Scientist: The target is an arthropod thioredoxin, a small redox protein, and the site is a patch made mostly of loops around its active-site tryptophan.

The target sequence is: MTHHVKDNDDLEAKLTEAGTNLVVIDFYATWCGPCKMIAPKLEELAQAHPEIVFLKVDVDECEDVAAAYEISVMPTFVFIKEKKKLTSFSGSNFDKLKEVVLTHK

The starting design, an 84-residue minibinder, is: MSRREHRRLYRRYRREILRRVREKGVENPEQLELIEELLRLMGRLPSKQERIYRDFQQILEMGEEDAIKNLKYAIRVYGRILAR

Backbone model:
Amino acid sequence: MTHHVKDNDDLEAKLTEAGTNLVVIDFYATWCGPCKMIAPKLEELAQAHPEIVFLKVDVDECEDVAAAYEISVMPTFVFIKEKKKLTSFSGSNFDKLKEVVLTHK
Amino acid sequence: MSRREHRRLYRRYRREILRRVREKGVENPEQLELIEELLRLMGRLPSKQERIYRDFQQILEMGEEDAIKNLKYAIRVYGRILAR
Repeated sequence: MTHHVKDNDDLEAKLTEAGTNLVVIDFYATWCGPCKMIAPKLEELAQAHPEIVFLKVDVDECEDVAAAYEISVMPTFVFIKEKKKLTSFSGSNFDKLKEVVLTHK
Repeated sequence: MSRREHRRLYRRYRREILRRVREKGVENPEQLELIEELLRLMGRLPSKQERIYRDFQQILEMGEEDAIKNLKYAIRVYGRILAR
């Protein structure tokens, strides 16, 4: 299930709770058309992988988080294990999202 | 990378971006102005040239309204980086 990150403390808590599990962060904006189009597919992927922590960060609500992750275009997906960034990519490429998830899960 | 190499890379990226702008028929004056502003930031941020080029590649695939909004966001982000 996807979790809407409320603030930096919420993100930190979720990263800690994930333990050794893969964390996928979807950085998005409410004005972003491609973000809206991929959202249902992301939810479907999250349901298929309950062990993976899927987080959503609204860059306008959480500007400090977006800045820390150097987000400049939406959507951007960041992949983390044990609080270390594994990789990231931008754009609404669901096939690539699925491939990266399966590679690192 | 040397300053000379950065200037060559900037010129190449700028040329390619403007070619794509013409190919897509971008005519909206606001969009064109924002594209030029982000290109200006790319010239002033040598360490971010490749990142900004990738941002352009994605933005130019968007519809006009989405592109304008993403250009404004990117300009805000890189403007903050330059100001530091």

How do they meet?

Colleague: Binder helix 3 lies along target E70, S72, V73 and S90, while helix 4 covers target W31, P34 and M74. All the structures and outcomes here reflect a computational model's picture of the interface, with nothing measured in a lab.

Scientist: What happens with N70L, in binder helix 4?

Colleague: The swap is expected to enhance affinity, and this design becomes the current lead. Asparagine rests against target W31 and hydrogen-bonds to the backbone of target M74. Leucine gives up that bond but nestles against both residues, and binder M62 gains contact with target P34. A nonpolar side chain probably suits this greasy patch.

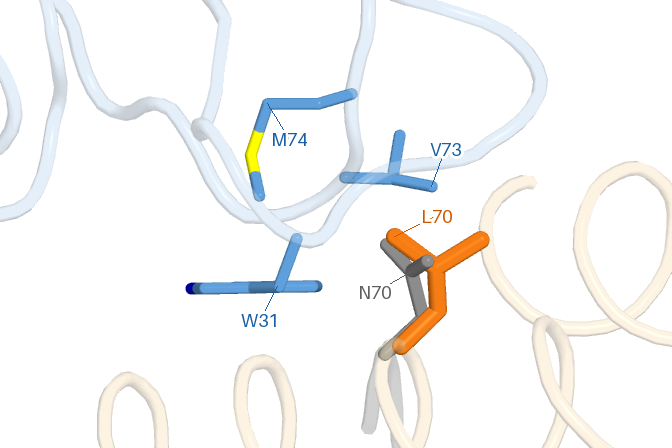
N70L beside target W31, V73 and M74, with the old side chain gray, the new one orange and target residues blue. These views use one predicted model apiece and draw its polar contacts as dashes; the text goes by what most predictions agree on, which may be fewer bonds.

Scientist: And R51H, in helix 3?

Colleague: Predicted affinity is about the same, so arginine stays. It lies against target E70 and hydrogen-bonds to that residue's backbone and to target S72, whereas histidine only grazes E70. A new salt bridge from binder K48 to target E70 may offset the loss.

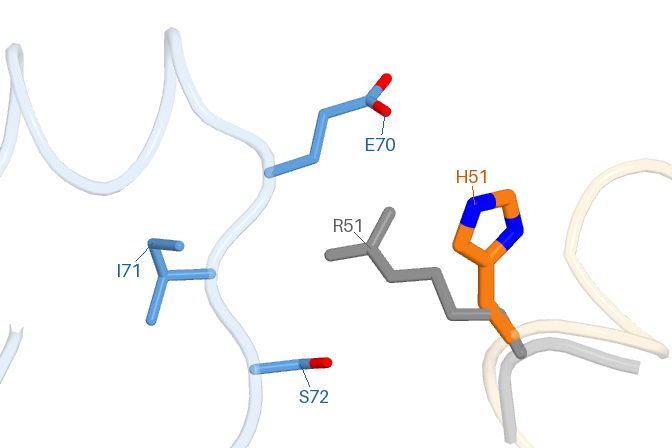
R51H with target E70, I71 and S72.

Scientist: What does R76I do in helix 4?

Colleague: It is computed to be neutral and is not kept. Arginine forms a salt bridge with target D60, while isoleucine makes no lasting contact, so that charge pair appears dispensable.

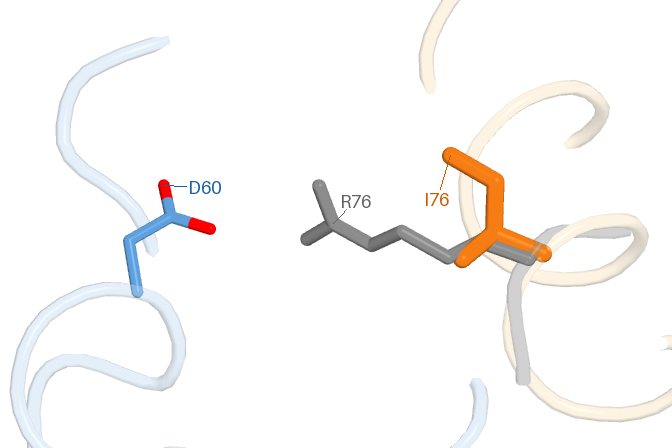
R76I near target D60.

Scientist: How about D55E, in helix 3?

Colleague: That design is a far poorer predicted binder, so aspartate remains. Either acid hydrogen-bonds to target S72 and touches target V73, and binder L70 even gains contact with V73. The contacts don't explain the drop, though the extra methylene may be hard to accommodate.

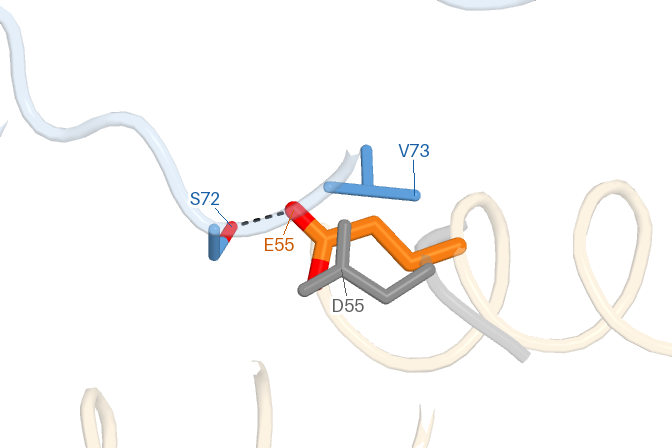
D55E beside target S72 and V73.

Scientist: Back at binder position 51, what about R51Q?

Colleague: This swap is computed to be favorable and joins N70L in the current lead. Glutamine keeps the hydrogen bonds to target S72 and the E70 backbone, without lying against E70 as arginine does. Binder K48 also forms a salt bridge with target E70. That rearrangement may help, but the contacts don't settle the cause.

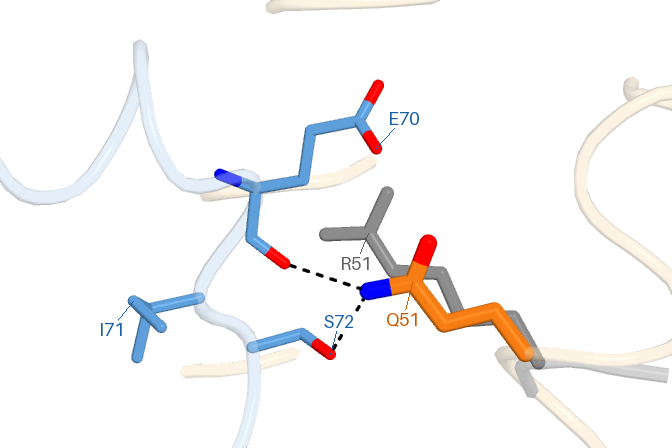
R51Q alongside target E70, I71 and S72.

Scientist: What follows from D66Y, early in helix 4?

Colleague: It is expected to reduce affinity sharply and is dropped. In the current lead, aspartate hydrogen-bonds to the backbone of target G33 and touches P34. Tyrosine instead meets target W31, C32 and P34 and bonds to the M74 backbone. Binder L70 trades target M74 for V73, binder M62 loses target P34, and binder V77 loses target S72. The bulky ring seems to make its contacts at its neighbors' expense.

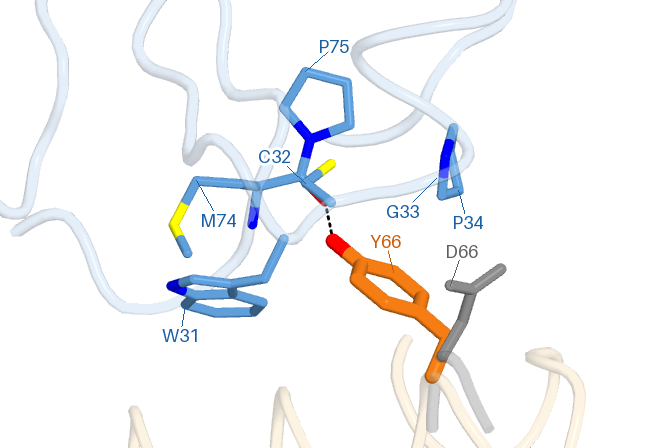
D66Y among target W31, C32, G33, P34, M74 and P75.

Scientist: And V77E, farther along that helix?

Colleague: The computed effect is strongly unfavorable, so valine stays. Valine sits against target S72, but with glutamate the binder adopts a different pose, in which the new side chain meets target W31. The original arrangement may tolerate a charge here poorly.

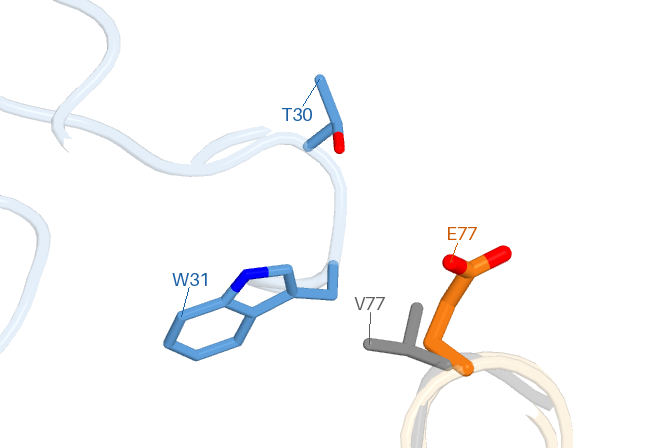
V77E near target T30 and W31, with the old binder laid onto the new pose.

Scientist: How does R80E, also in helix 4, compare?

Colleague: Expected affinity hardly moves, and the current lead stands. Arginine pairs with target E63, while glutamate finds no steady partner. This salt bridge seems to add little, as is common when water competes for the charges.

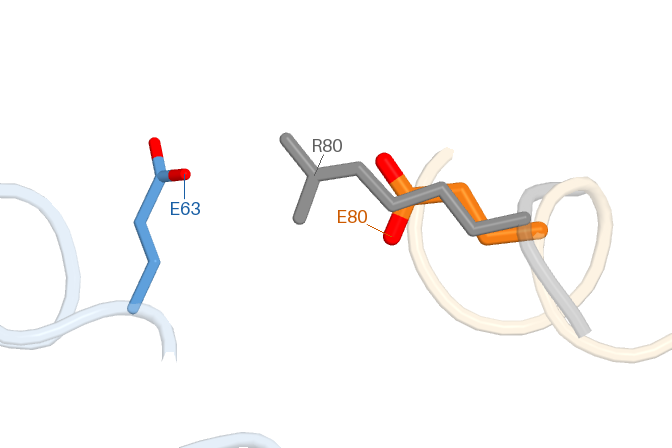
R80E near target E63.

Scientist: What about G43R, in helix 2?

Colleague: The design is a comparable predicted binder, and glycine is retained. Neither residue has a persistent contact with the target, which probably explains why the added bulk and charge matter so little.

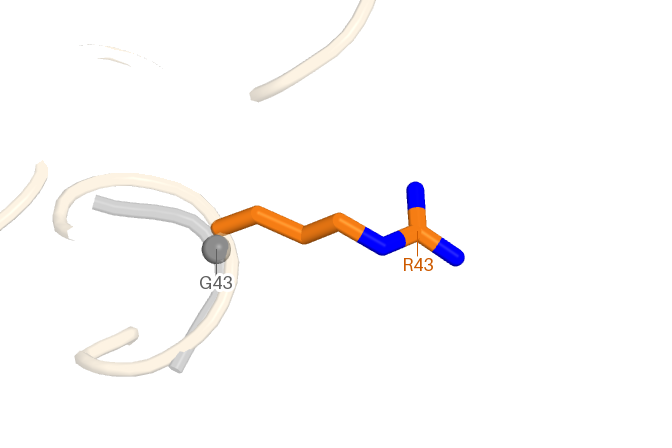
G43R, with no target residue close enough to draw.

Scientist: What comes of Y73V, in binder helix 4?

Colleague: It gives a much poorer predicted binder and is set aside. Tyrosine spans target W31, V59, S72 and M74, whereas with valine the binder cannot be placed with confidence. A small branched side chain presumably cannot cover the surface that the ring does.

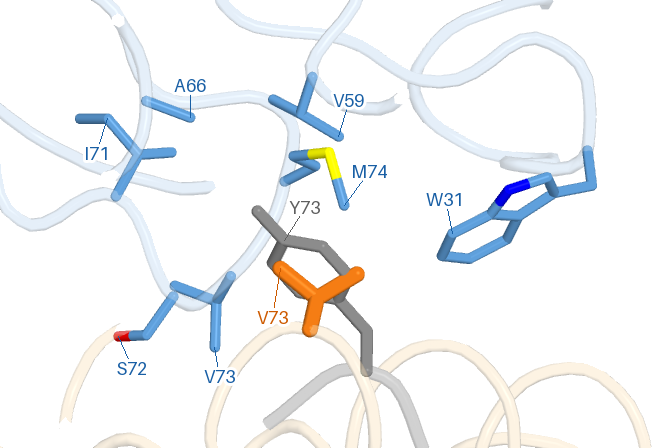
Binder Y73V amid target W31, V59, A66, I71, S72, V73 and M74.

Scientist: And Q51K, in helix 3?

Colleague: Predicted affinity is essentially level, so glutamine stays. Lysine preserves the hydrogen bonds to target S72 and the E70 backbone, and also leans on E70. Either donor appears to serve, though the contacts don't show why arginine, with the same partners, fares worse than glutamine.

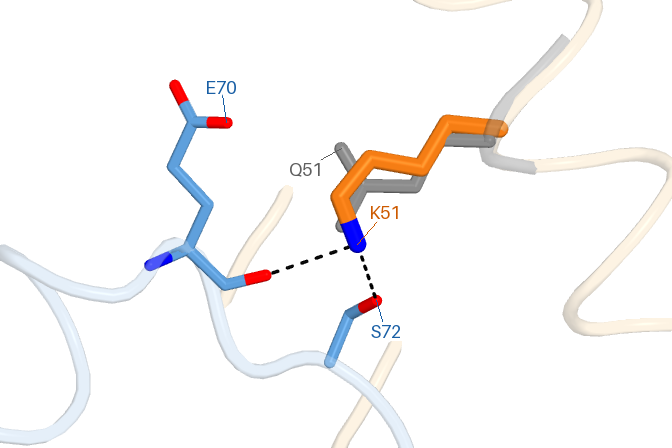
Q51K beside target E70 and S72.

Scientist: What does E27R do, in a binder loop?

Colleague: The swap is computed to make no real difference and is not carried forward. Neither side chain engages the target steadily, so the charge reversal is probably too remote to matter.

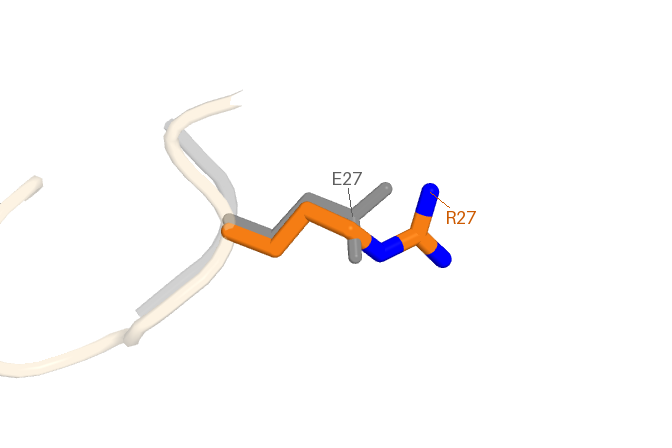
E27R, with no target residue within drawing range.

Scientist: How does A74L fare in binder helix 4?

Colleague: It is expected to reduce affinity greatly, so alanine remains. Alanine just brushes target S72, and leucine leaves the model without a reliable binding arrangement. The likely reading is that there is room here only for something small.

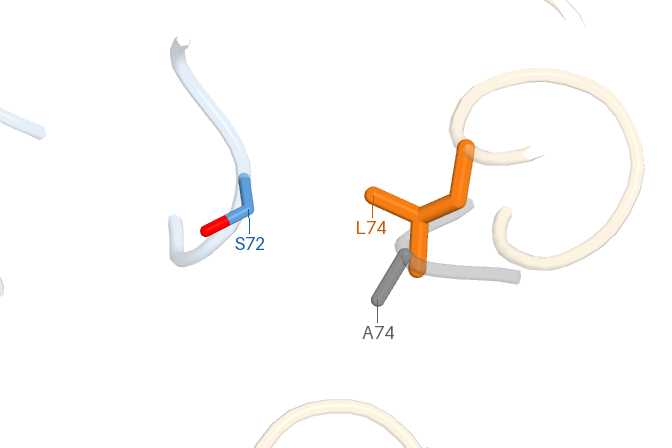
A74L next to target S72.

Scientist: What about D55K, in helix 3?

Colleague: That is computed to be highly unfavorable and is discarded. Aspartate hydrogen-bonds to target S72 and rests on V73, while the lysine design has no dependable pose. Since glutamate also does badly despite keeping the charge, aspartate's short reach may be what matters.

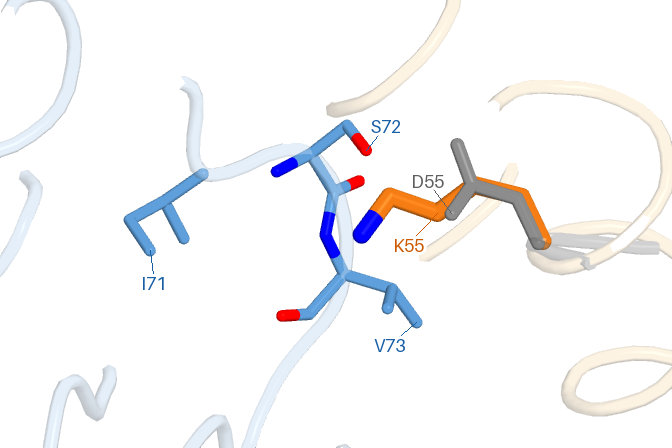
D55K by target I71, S72 and V73, with the variant laid onto the earlier design's pose.

Scientist: And Y73L, in binder helix 4?

Colleague: This design is a far poorer predicted binder, so tyrosine is kept. The ring's packing across target W31, V59, S72 and M74 gives way to an uncertain placement of the binder. Taken with valine, this suggests that being nonpolar is not enough, and that the position needs tyrosine's size or flat shape.

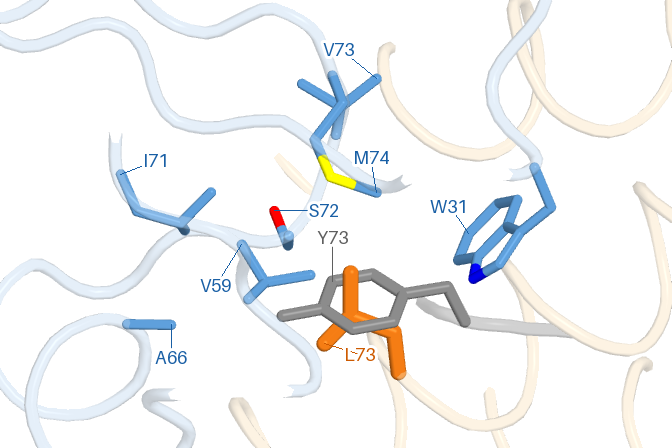
Binder Y73L amid target W31, V59, A66, I71, S72, V73 and M74.

Scientist: What happens with Q58V, in helix 3?

Colleague: It yields a better predicted binder, which becomes the current lead. Glutamine touches only target S90, while valine fits against target V73, S90 and G91. A compact nonpolar group plausibly suits the target's valine and the backbone left accessible by its glycine.

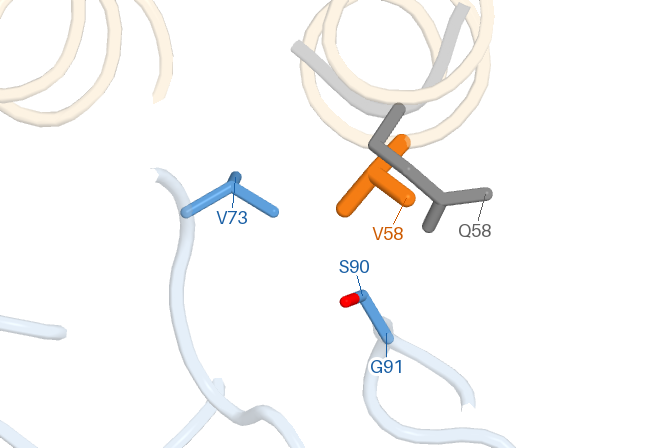
Q58V with target V73, S90 and G91.

Scientist: How about K48R, earlier in that helix?

Colleague: No appreciable change in affinity is expected, and lysine stays. Both side chains form a salt bridge with target E70, so either positive group seems adequate.

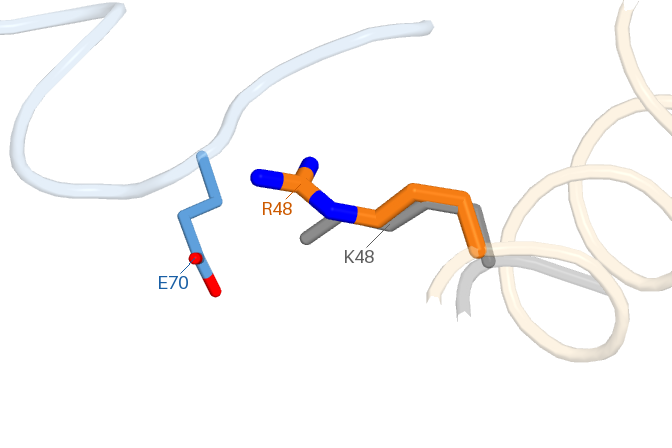
K48R near target E70.

Scientist: And L70I, in binder helix 4?

Colleague: The computed effect is neutral, leaving leucine in place. Isoleucine keeps the contacts with target W31 and M74 and adds V73, while binder D66 loses its hydrogen bond to the target G33 backbone. Those changes may cancel, and both nonpolar isomers appear to suit the patch.

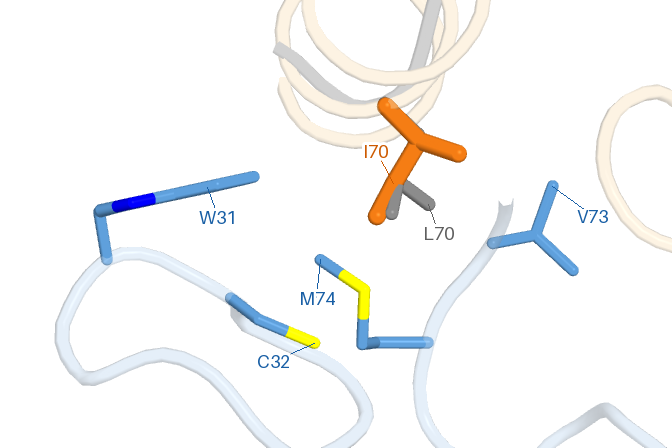
L70I among target W31, C32, V73 and M74.

Scientist: What does S47D do in helix 3?

Colleague: Predicted binding stays much as it is, and the swap is not adopted. Neither serine nor aspartate holds a contact with the target, so the new charge apparently has little to act on.

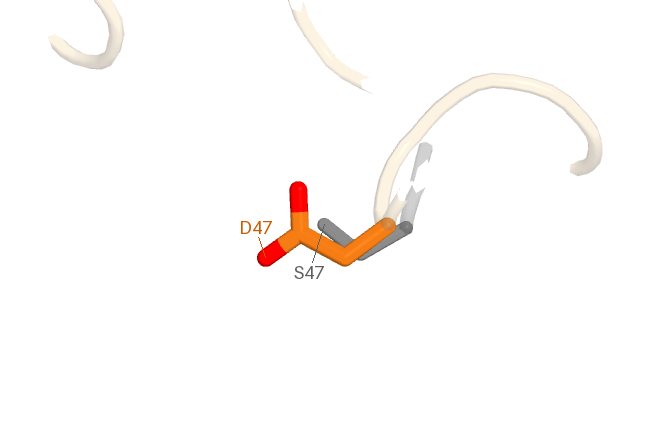
S47D, with no target residue near enough to show.

Scientist: Which design is best overall?

Colleague: The one carrying N70L, R51Q and Q58V. It is a far better predicted binder than the start, and its interface is modelled with confidence.

Its sequence is: MSRREHRRLYRRYRREILRRVREKGVENPEQLELIEELLRLMGRLPSKQEQIYRDFQVILEMGEEDAIKLLKYAIRVYGRILAR

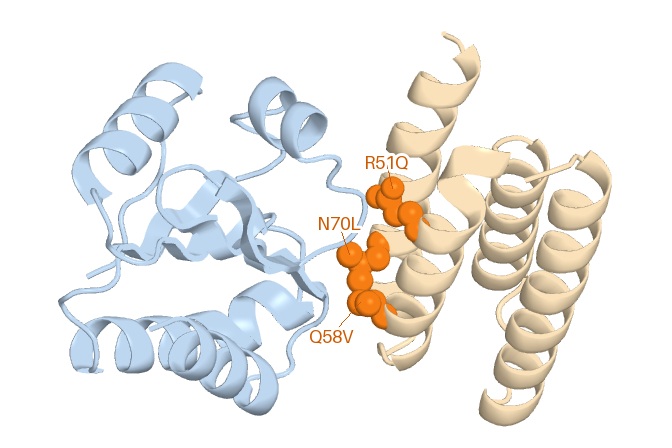
The whole final complex, with the target pale blue, the binder pale orange and the side chains changed by N70L, R51Q and Q58V as orange spheres.

Scientist: So what does this target want from a binder?

Colleague: The predictions favor nonpolar cover over target W31 and M74, supplied by tyrosine at binder position 73 and leucine or isoleucine at 70. They also favor valine at binder 58, against target V73, S90 and G91. Around target S72, they prefer well-fitted polar groups: aspartate at binder 55, and glutamine or lysine at 51, which also reaches the target E70 backbone. Binder I59, M62, K69 and Y78 contribute contacts too, but no swap tests them.

Scientist: And what should a design avoid?

Colleague: On the binder, the predictions argue against replacing Y73 with a smaller aliphatic residue, lengthening D55, adding bulk at D66 or A74, and putting an acid at V77. The salt bridges from binder R76 and R80 each look optional, and the swaps at 27, 43 and 47 change little. What the predictions favor most is a close fit over target W31 and the loop from E70 to M74, with side chains sized to leave their neighbors' contacts intact.